Antibody Fv variants against cytidine deaminase

The target is cytidine deaminase: MSMKPEVQAQLIRAARAVRRHAYAPYSRYPVGAALLTRSGKIYTGVNVENAAFPSGMCAERVAVFKAVSDGERAFEAIVVVTENGGAPCGACRQVLAEFGTDLEVVVADASGAVVLETTLAELLPASFGPQSLPGAEEA

The starting Fv, numbered sequentially along each chain: VH: QVQLVQSGAEVKKPGASVKVSCKAFGYTFTDYSMHWVRQAPGQGLEWVGWIIIKLDLQRYAQKFQGRVTMTRDTSISTAYMELSRLRSDDTAVYYCARSDYDRGYGMDSWGQGTMVTVSS VL: DIQMTQSPSSVSASVGDRVTIACQASQYINGFLNWYQQRPGKAPQLLIYKASNLQSGVPSRFSGSGSGTDFTLTINSLQPEDFATYYCQQTFSSPKTFGGGTKLEIK

Folding the sequences together gives this model.
């Protein structure tokens, strides 16, 4: 674990706080995310669902797109807060991995308790090529 | 103008620790990462780890995990690497080198190297 | 860990020759591939970053190419100062591994 406990707690608080703004009427599963960049900035995101499900957007991607739109491309950690600590989906893992796989990934439940602490490389184990897409969807 | 100046050569016995310093000049120290790379005599380059200066975040190669500590002091623009429980196969030149994302984390400035010799 | 396989391990060439050095990654590295030159007794110096971008101050006779897992450093019209050891390195994933090096010697 390379992230300091106080930084992790800060990201968890940010992800929990923004999560209340999620637009998740279809799944009833609000997700908050907080992305730490190398420059020390924090970008938050929430899931924004759509009745046409392919038009929805996950919290992690919202955070990444805000950071990239602000000129940030070096990402050090992301915290995801869900009701029960569900891990990022495969599409989100692939979007994050575009920038390297060193990214620290922390998943917490709604109380802020850490459920998973890992790296993006461990979530996308051997293959990153087209044959593995999306790597998160499994048996 | 960018310059990384490392501390001098060290001779150590097995079981000891060494702390190598790397002072940065000519750039904003906190905008870059600092890598540590070693090279045993007659051998290739081996990545030891890096520290993201602004965040004080470290990653180490697995073989050094538990024996290496990378720190920095931003008030004097200096990075440090401490390697403990030294053994003879730790004998190498240790380099610091900076990088940033825009250069794909390519190490565009290197220190002069610090020879660490571990012998009984 | 991503392993970097560099070939050849050594090459002899004359001033004015064209030399190519290959580097293969064990996994996809999204173009996070850098090349370094190391002269005897000196620290390495960055030549090429992100597969094909020439570092400032590096002569244009050096070029990098490749994608996916297969990368090449090319030196056109070798000069006496080019006789050194060359390393590739991936920076896509930690540890940021180096190739084994290619020693370029003058005939």
């Amino acid at each position: 674990m390379s992230m300091k406990p106080e930084v992790q707690a800060q990201l968890i608080r940010a992800a929990r706080a923004v999560r209340r703004h999620a637009y998740a009427p279809y799944s009833r599963y609000p997700v908050g995310a907080a992305l730490l960049t190398r420059s020390g900035k924090i970008y938050t995101g929430v899931n924004v669902e759509n009745a046409a499900f392919p038009s929805g957007m996950c919290a992690e991607r919202v955070a990444v797109f805000k950071a990239v739109s602000d000129g940030e491309r070096a990402f050090e950690a992301i915290v995801v807060v869900t009701e029960n600590g569900g891990a990022p989906c495969g599409a989100c893992r692939q979007v994050l991995a575009e920038f390297g796989t060193d990214l620290e990934v922390v998943v917490a439940d709604a109380s802020g308790a850490v459920v998973l602490e890992t790296t993006l490389a461990e979530l996308l184990p051997a293959s990153f090529g087209p044959q593995s897409l999306p790597g998160a969807e499994e048996a | 103008q960018v310059q990384l100046v490392q501390s001098g050569a060290e001779v150590k016995k097995p079981g000891a620790s060494v702390k190598v310093s790397c002072k940065a000049f000519g750039y904003t120290f906190t905008d870059y990462s600092m890598h540590w790379v070693r090279q045993a005599p007659g051998q290739g380059l081996e990545w030891v780890g890096w520290i993201i200066i602004k965040l004080d975040l470290q990653r180490y190669a697995q073989k050094f995990q538990g024996r290496v500590t990378m720190t920095r002091d931003t008030s004097i623009s200096t990075a440090y690497m401490e390697l403990s429980r030294l053994r003879s196969d730790d004998t190498a030149v240790y380099y610091c080198a900076r990088s940033d994302y825009d250069r794909g984390y390519g190490m565009d400035s290197w220190g002069q190297g610090t020879m660490v010799t571990v012998s009984s | 860990d991503i392993q970097m396989t560099q070939s050849p391990s050594s090459v002899s060439a004359s001033v004015g020759d064209r030399v190519t050095i290959a580097c293969q990654a064990s996994q996809y590295i999204n173009g996070f591939l850098n090349w370094y030159q190391q002269r005897p007794g000196k620290a390495p110096q960055l030549l090429i970053y992100k597969a094909s971008n020439l570092q400032s101050g590096v002569p244009s006779r050096f070029s990098g190419s490749g994608s996916g897992t297969d990368f090449t450093l090319t030196i056109n019209s070798l000069q006496p100062e080019d006789f050194a050891t060359y390393y590739c390195q991936q920076t896509f994933s930690s540890p940021k591994t180096f190739g084994g090096g290619t020693k370029l010697e003058i005939k």

Every structure, and the effect of every replacement, is inferred from computer predictions of the interface rather than measured.

1. VL Ser93→Arg, in CDR-L3, is predicted to bind much more weakly than the starting design. The serine hydrogen-bonds to Thr101 in a target loop, whereas the arginine variant cannot be placed reliably on the target. A long, charged side chain may not fit where a small hydroxyl does. The starting design remains the template, the best design so far, on which each step builds.

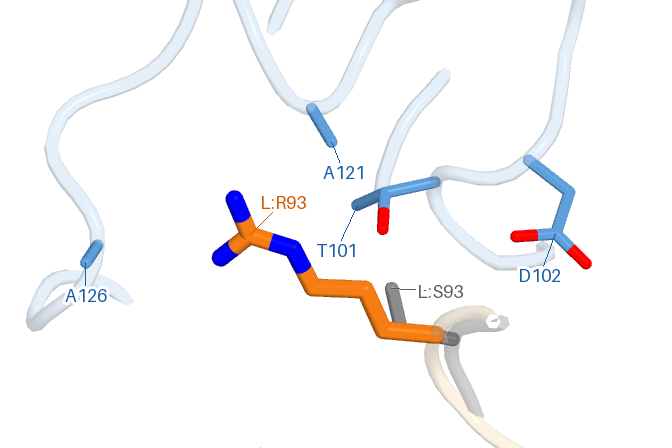
VL Ser93→Arg, with the old side chain in gray, the new one in orange, and target Thr101, Asp102, Ala121 and Ala126 in blue. These views use one predicted model apiece and draw its polar contacts as dashes; some don't hold up in repeat predictions, and the text doesn't count them.

2. With VL Phe92→Tyr, one position earlier in CDR-L3, the Fv is predicted to bind more tightly. Phenylalanine lies against target Gly100 and Thr101, and its backbone hydrogen-bonds to that of Thr101. Tyrosine keeps these contacts and also reaches target Ala97, touching it and hydrogen-bonding to its backbone. The gain probably comes from a hydroxyl that finds a partner without sacrificing the ring's packing. This variant becomes the template.

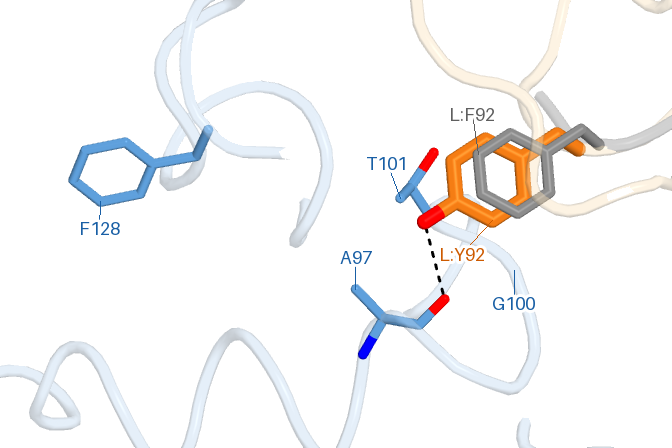
VL Phe92→Tyr beside target Ala97, Gly100, Thr101 and Phe128.

3. VH Leu55→Arg, in CDR-H2, gives a variant predicted to bind far more weakly. Leucine nestles against target Leu36, Arg38 and Glu76, and the variant has no dependable modelled arrangement. Although arginine could in principle pair with the glutamate, it would also bring extra length and positive charge close to target Arg38, which may be the greater effect. The template keeps leucine.

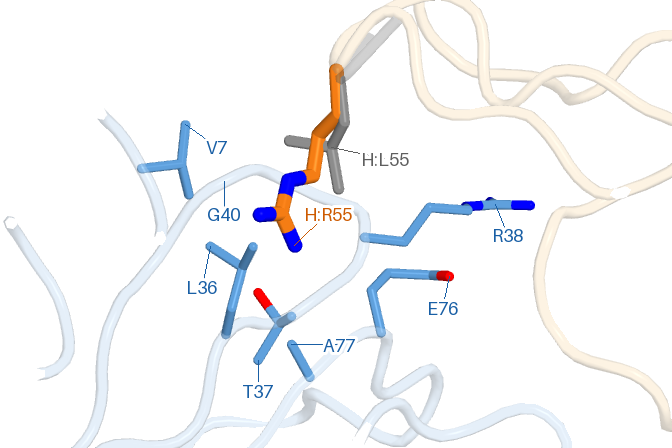
VH Leu55→Arg, laid onto the template's pose, with target Leu36, Arg38 and Glu76.

4. After VH Arg59→Leu, also in CDR-H2, the Fv is predicted to bind much more weakly. The arginine rests against target Asp102 and hydrogen-bonds to its backbone. Leucine is shorter, uncharged and has no side-chain donor, so losing that bond is a plausible cause, though the variant's placement is too uncertain to confirm it. Arginine stays.

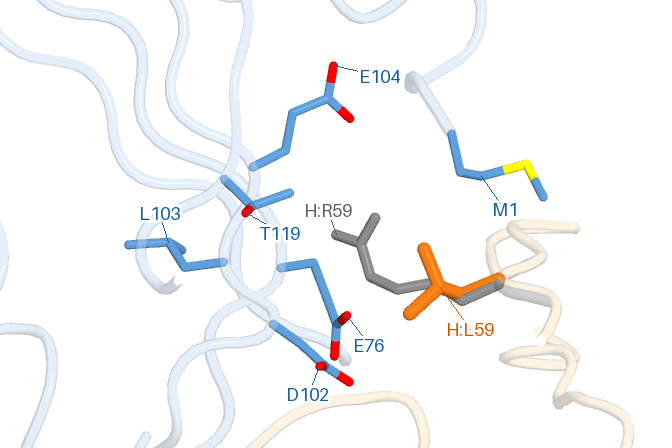
VH Arg59→Leu, superimposed on the template's pose, near target Glu76, Asp102 and Glu104.

5. VL Tyr92→Leu is predicted to bind far more weakly than the template. Leucine preserves the packing against target Gly100 and Thr101 and the bond between the backbones, but loses all contact with target Ala97. Phenylalanine also lacks that contact, so the large drop may reflect the missing flat ring as well as the missing hydroxyl. Tyrosine is retained.

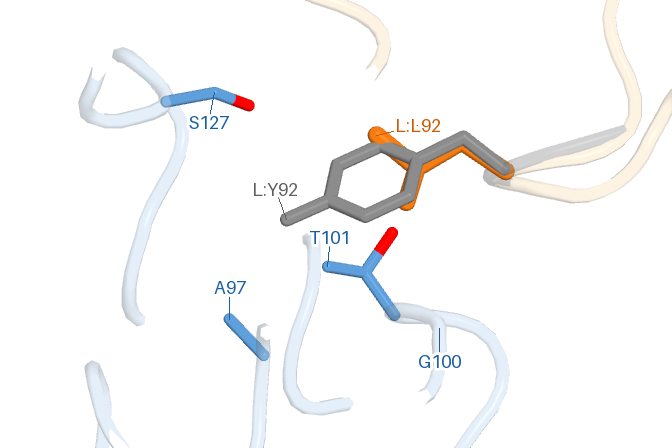
VL Tyr92→Leu with target Ala97, Gly100, Thr101 and Ser127.

6. VH Tyr101→Phe, in CDR-H3, yields an Fv predicted to bind more tightly. Both rings sit against target Arg73, Ala74 and Phe99, so the contacts alone do not explain the gain. One possibility is that the tyrosine hydroxyl, which has no hydrogen-bond partner on the target, is costly to withdraw from water. Compare step 2, where a hydroxyl does find a partner. The replacement joins VL Tyr92 in the template.

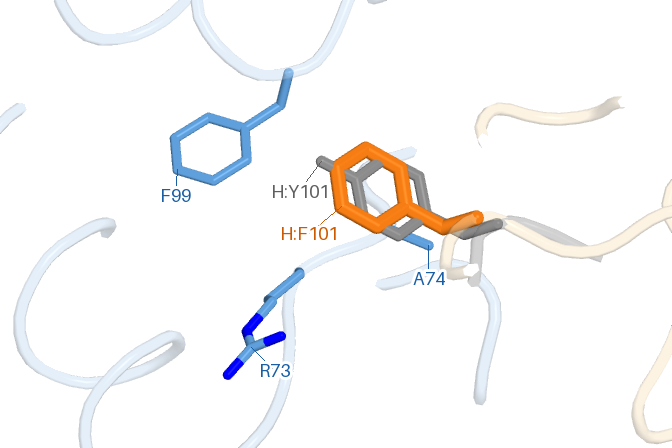
VH Tyr101→Phe with target Arg73, Ala74 and Phe99.

7. The variant with VH Leu57→Ile, in CDR-H2, is predicted to bind more tightly. Leucine touches target Met3 and Glu76, while isoleucine touches only Glu76, on a target strand, so no added contact accounts for the result. Isoleucine branches closer to the backbone and might steady this part of the antibody, but that is conjecture. VH Ile57 is carried forward in the template.

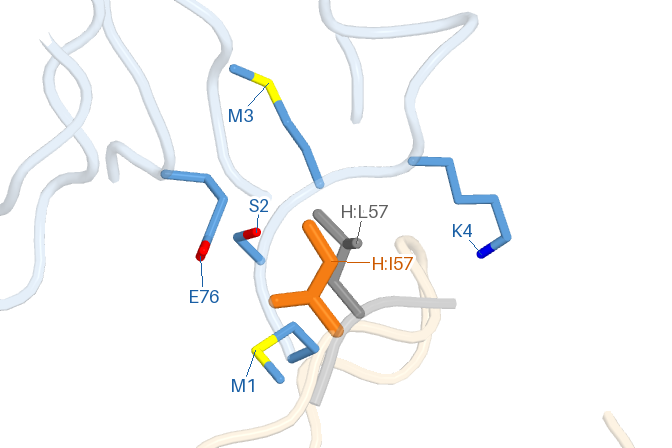
VH Leu57→Ile near target Met3, Lys4 and Glu76.

8. With VL Tyr28→Gln, in CDR-L1, the design is predicted to bind much more weakly. Tyrosine only grazes Gln131 in a target helix. Glutamine makes no lasting contact, and the Fv shifts on the target. So light a contact hardly explains so large a loss; the ring may instead help to shape its own loop or orient the Fv. The template is unchanged.

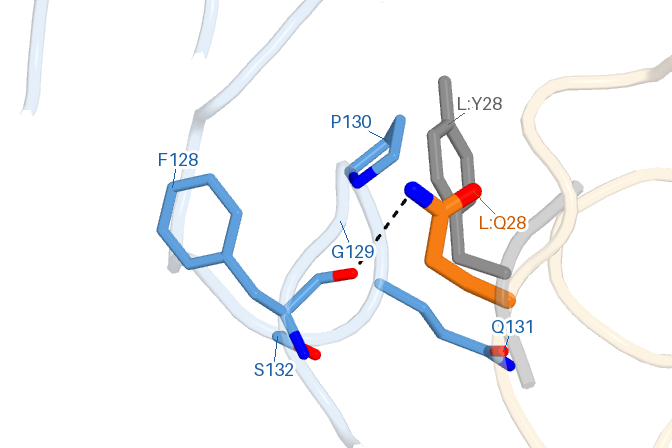
VL Tyr28→Gln alongside the target segment from Phe128 to Ser132.

9. VH Tyr105→Met, in CDR-H3, is predicted to bind far more weakly. Tyrosine hydrogen-bonds to target Arg38, which methionine merely brushes. VH Phe101 also leaves target Arg73 and Phe99 and meets Arg38 instead. Elsewhere, VH Lys54 gains a hydrogen bond to the backbone of target Ser39 and VH Asp56 settles against target Lys4, but these gains apparently cannot offset the disruption in CDR-H3. Tyrosine stays in the template.

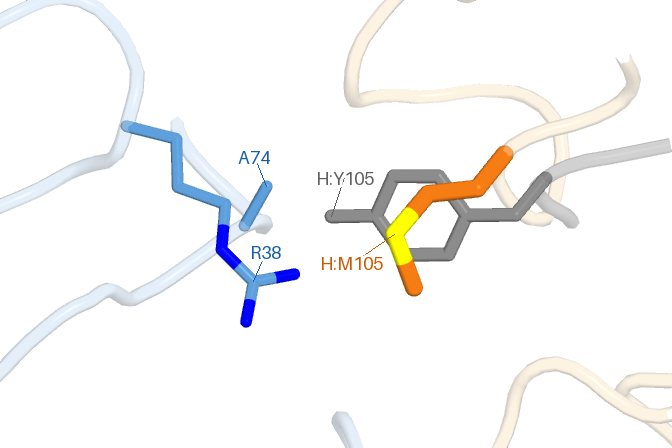
VH Tyr105→Met with target Arg38 and Ala74.

10. After VH Asp102→Glu, in CDR-H3, the Fv is predicted to bind about as tightly as before. Neither acidic side chain has a persistent contact with the target, so adding a methylene while keeping the charge seems to matter little. A contact gained between VH Leu55 and target Leu36 brings no evident benefit. The template keeps aspartate.

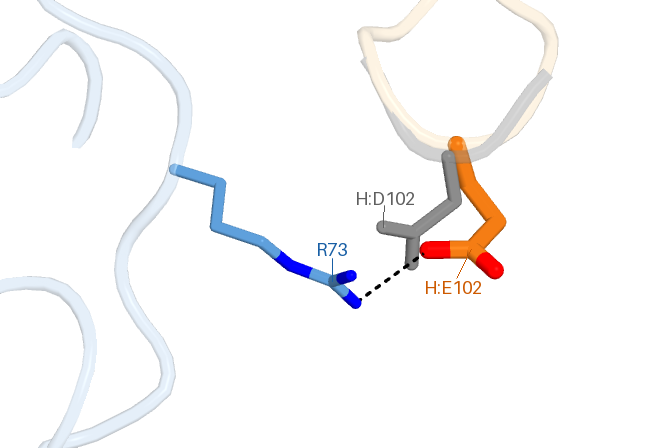
VH Asp102→Glu near target Arg73.

11. VL Tyr92→Ile produces a variant predicted to bind much more weakly. Isoleucine keeps the packing and backbone hydrogen bonding with target Thr101 but reaches neither Ala97 nor Gly100. The Fv shifts, and hydrogen bonds disappear between VL Asn30 and the backbone of target Glu98, and between VL Ser93 and target Thr101. Together with step 5, this suggests that the aromatic ring seats VL in a way that branched aliphatic side chains cannot. The replacement is set aside.

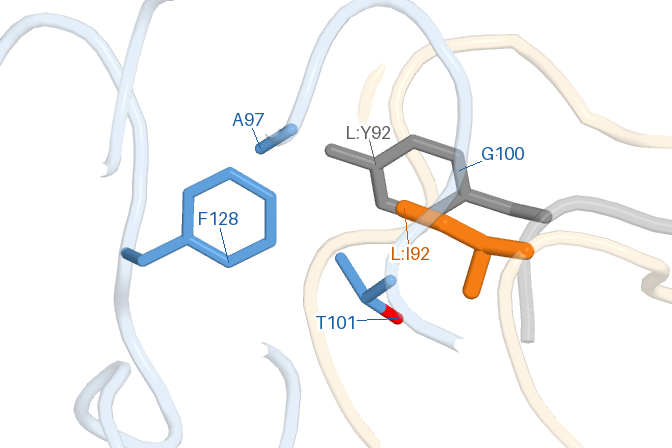
VL Tyr92→Ile beside target Ala97, Gly100, Thr101 and Phe128.

12. With VH Tyr105→Ile, the Fv is predicted to bind more weakly. The isoleucine side chain cannot hydrogen-bond to target Arg38 and only skims it. Among several nearby adjustments, VH Phe101 trades target Arg73 for Arg38, and VH Ile52 meets target Glu76. VH Phe101 keeps its contact with target Phe99, which may be why the loss is smaller than with methionine. The template stands.

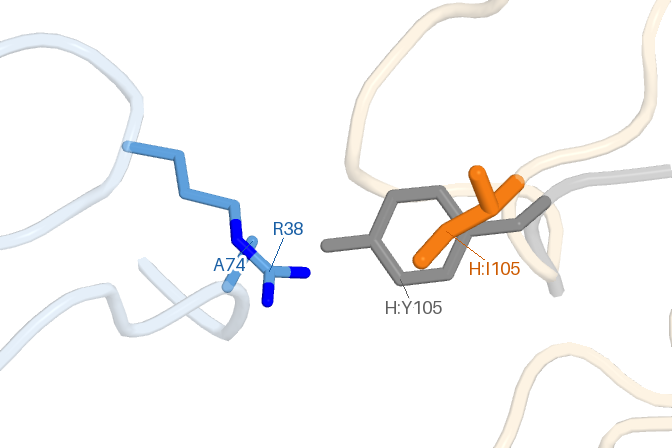
VH Tyr105→Ile with target Arg38 and Ala74.

13. VH Phe101→Leu is predicted to bind more weakly than the template. Leucine still meets target Arg73, Ala74 and Phe99, so no lost partner explains the difference. A broad ring probably covers this patch more fully, since aromatic faces pair well with both arginine and other rings. Phenylalanine is kept.

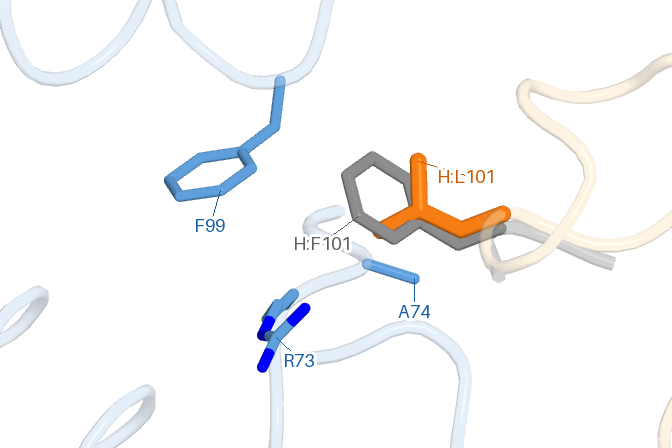
VH Phe101→Leu among target Arg73, Ala74 and Phe99.

14. The Fv carrying VH Phe101→His is predicted to bind far more weakly. Histidine stays against target Arg73 and Ala74 and adds a hydrogen bond to the Arg73 backbone, but loses target Phe99. Target Glu76 gains contact with VH Ile52 while losing VH Ile57 and a salt bridge that VH Arg59 makes in the template. Read with steps 6 and 13, the result suggests that a nonpolar ring is worth more here than a new hydrogen bond. The template does not change.

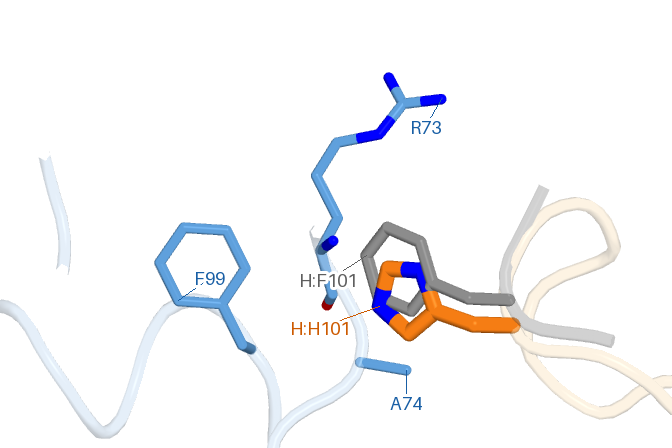
VH Phe101→His with target Arg73, Ala74 and Phe99.

15. VH Asp102→Trp gives a design predicted to bind much more weakly. Unlike aspartate, tryptophan leans against target Arg73, but its neighbor VH Phe101 loses contact with target Phe99. The bulky indole may disturb that ring, and removing a negative charge near an arginine may also carry a cost. Either reading fits the tolerance of glutamate in step 10. Aspartate remains.

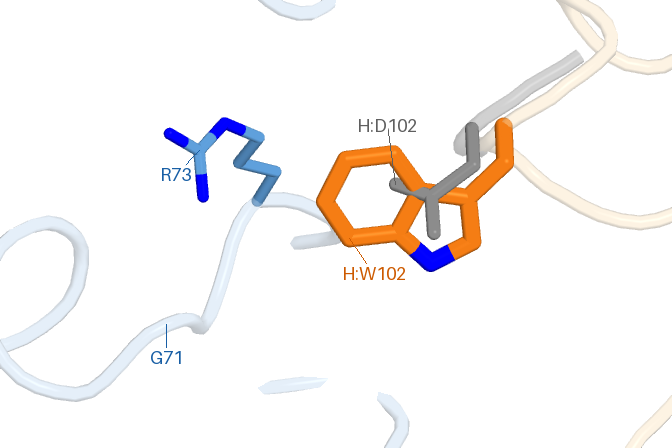
VH Asp102→Trp beside target Arg73.

16. Following VH Tyr105→Leu, the Fv is predicted to bind more weakly. Leucine makes only glancing contact with target Arg38. VH Arg59 is no longer close to the like charge of that arginine, but also gives up its salt bridge to target Glu76. Methionine, isoleucine and leucine have different side effects, yet all lose the hydrogen bond to target Arg38, making it a likely common cause. The template keeps tyrosine.

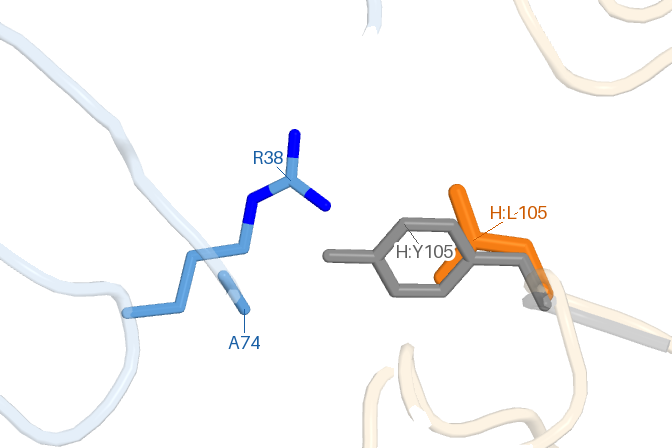
VH Tyr105→Leu with target Arg38 and Ala74.

17. VH Leu55→Tyr is predicted to bind far more weakly. In the template, leucine fits against target Arg38 and Glu76; with tyrosine, the modelled complex is too uncertain to interpret. Arginine and tyrosine differ in charge but are both larger and more polar than leucine, which suggests a site suited to a compact hydrophobic side chain. Leucine stays.

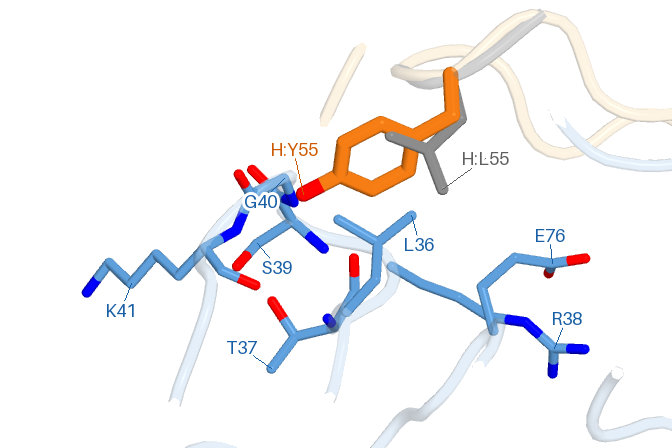
VH Leu55→Tyr, laid onto the template's pose, with target Leu36, Arg38, Ser39 and Glu76.

The best design overall is the template from step 7, which carries VH Leu57→Ile / VH Tyr101→Phe / VL Phe92→Tyr. It is predicted to bind much more tightly than the starting Fv, and its interface is modelled with moderate confidence.

Its sequence is: VH: QVQLVQSGAEVKKPGASVKVSCKAFGYTFTDYSMHWVRQAPGQGLEWVGWIIIKLDIQRYAQKFQGRVTMTRDTSISTAYMELSRLRSDDTAVYYCARSDFDRGYGMDSWGQGTMVTVSS VL: DIQMTQSPSSVSASVGDRVTIACQASQYINGFLNWYQQRPGKAPQLLIYKASNLQSGVPSRFSGSGSGTDFTLTINSLQPEDFATYYCQQTYSSPKTFGGGTKLEIK

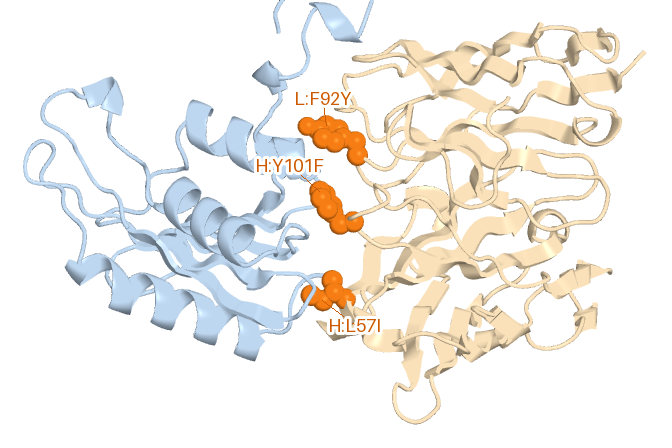
The whole final complex, with the target in pale blue, the Fv in pale orange, and the side chains of VH Ile57, VH Phe101 and VL Tyr92 as orange spheres.

On VL, the predictions favor close packing and hydrogen bonding along the target stretch from Ala97 to Asp102. Tyrosine suits VL 92, supplying a ring for target Gly100 and Thr101 and a hydroxyl for the Ala97 backbone. Small, polar VL Ser93 bonds to target Thr101, and VL 28 favors tyrosine over glutamine despite its faint contact. VL Asn30 engages target Glu98, and VL Ser94 and Lys96 hold target Asp102, though these positions are not varied here.

On VH, the predictions favor a nonpolar ring at 101 against target Arg73, Ala74 and Phe99, and a tyrosine at 105 to hydrogen-bond with target Arg38. Around target Glu76 they favor aliphatic side chains, leucine at VH 55 and isoleucine at VH 57, with arginine at VH 59 linking that glutamate and the backbone of target Asp102. They argue against large polar side chains at VH 55 and VL 93, aliphatic ones at VL 92, VH 59, VH 101 and VH 105, histidine at VH 101, and tryptophan at VH 102. A new contact appears most useful when it leaves the surrounding packing intact.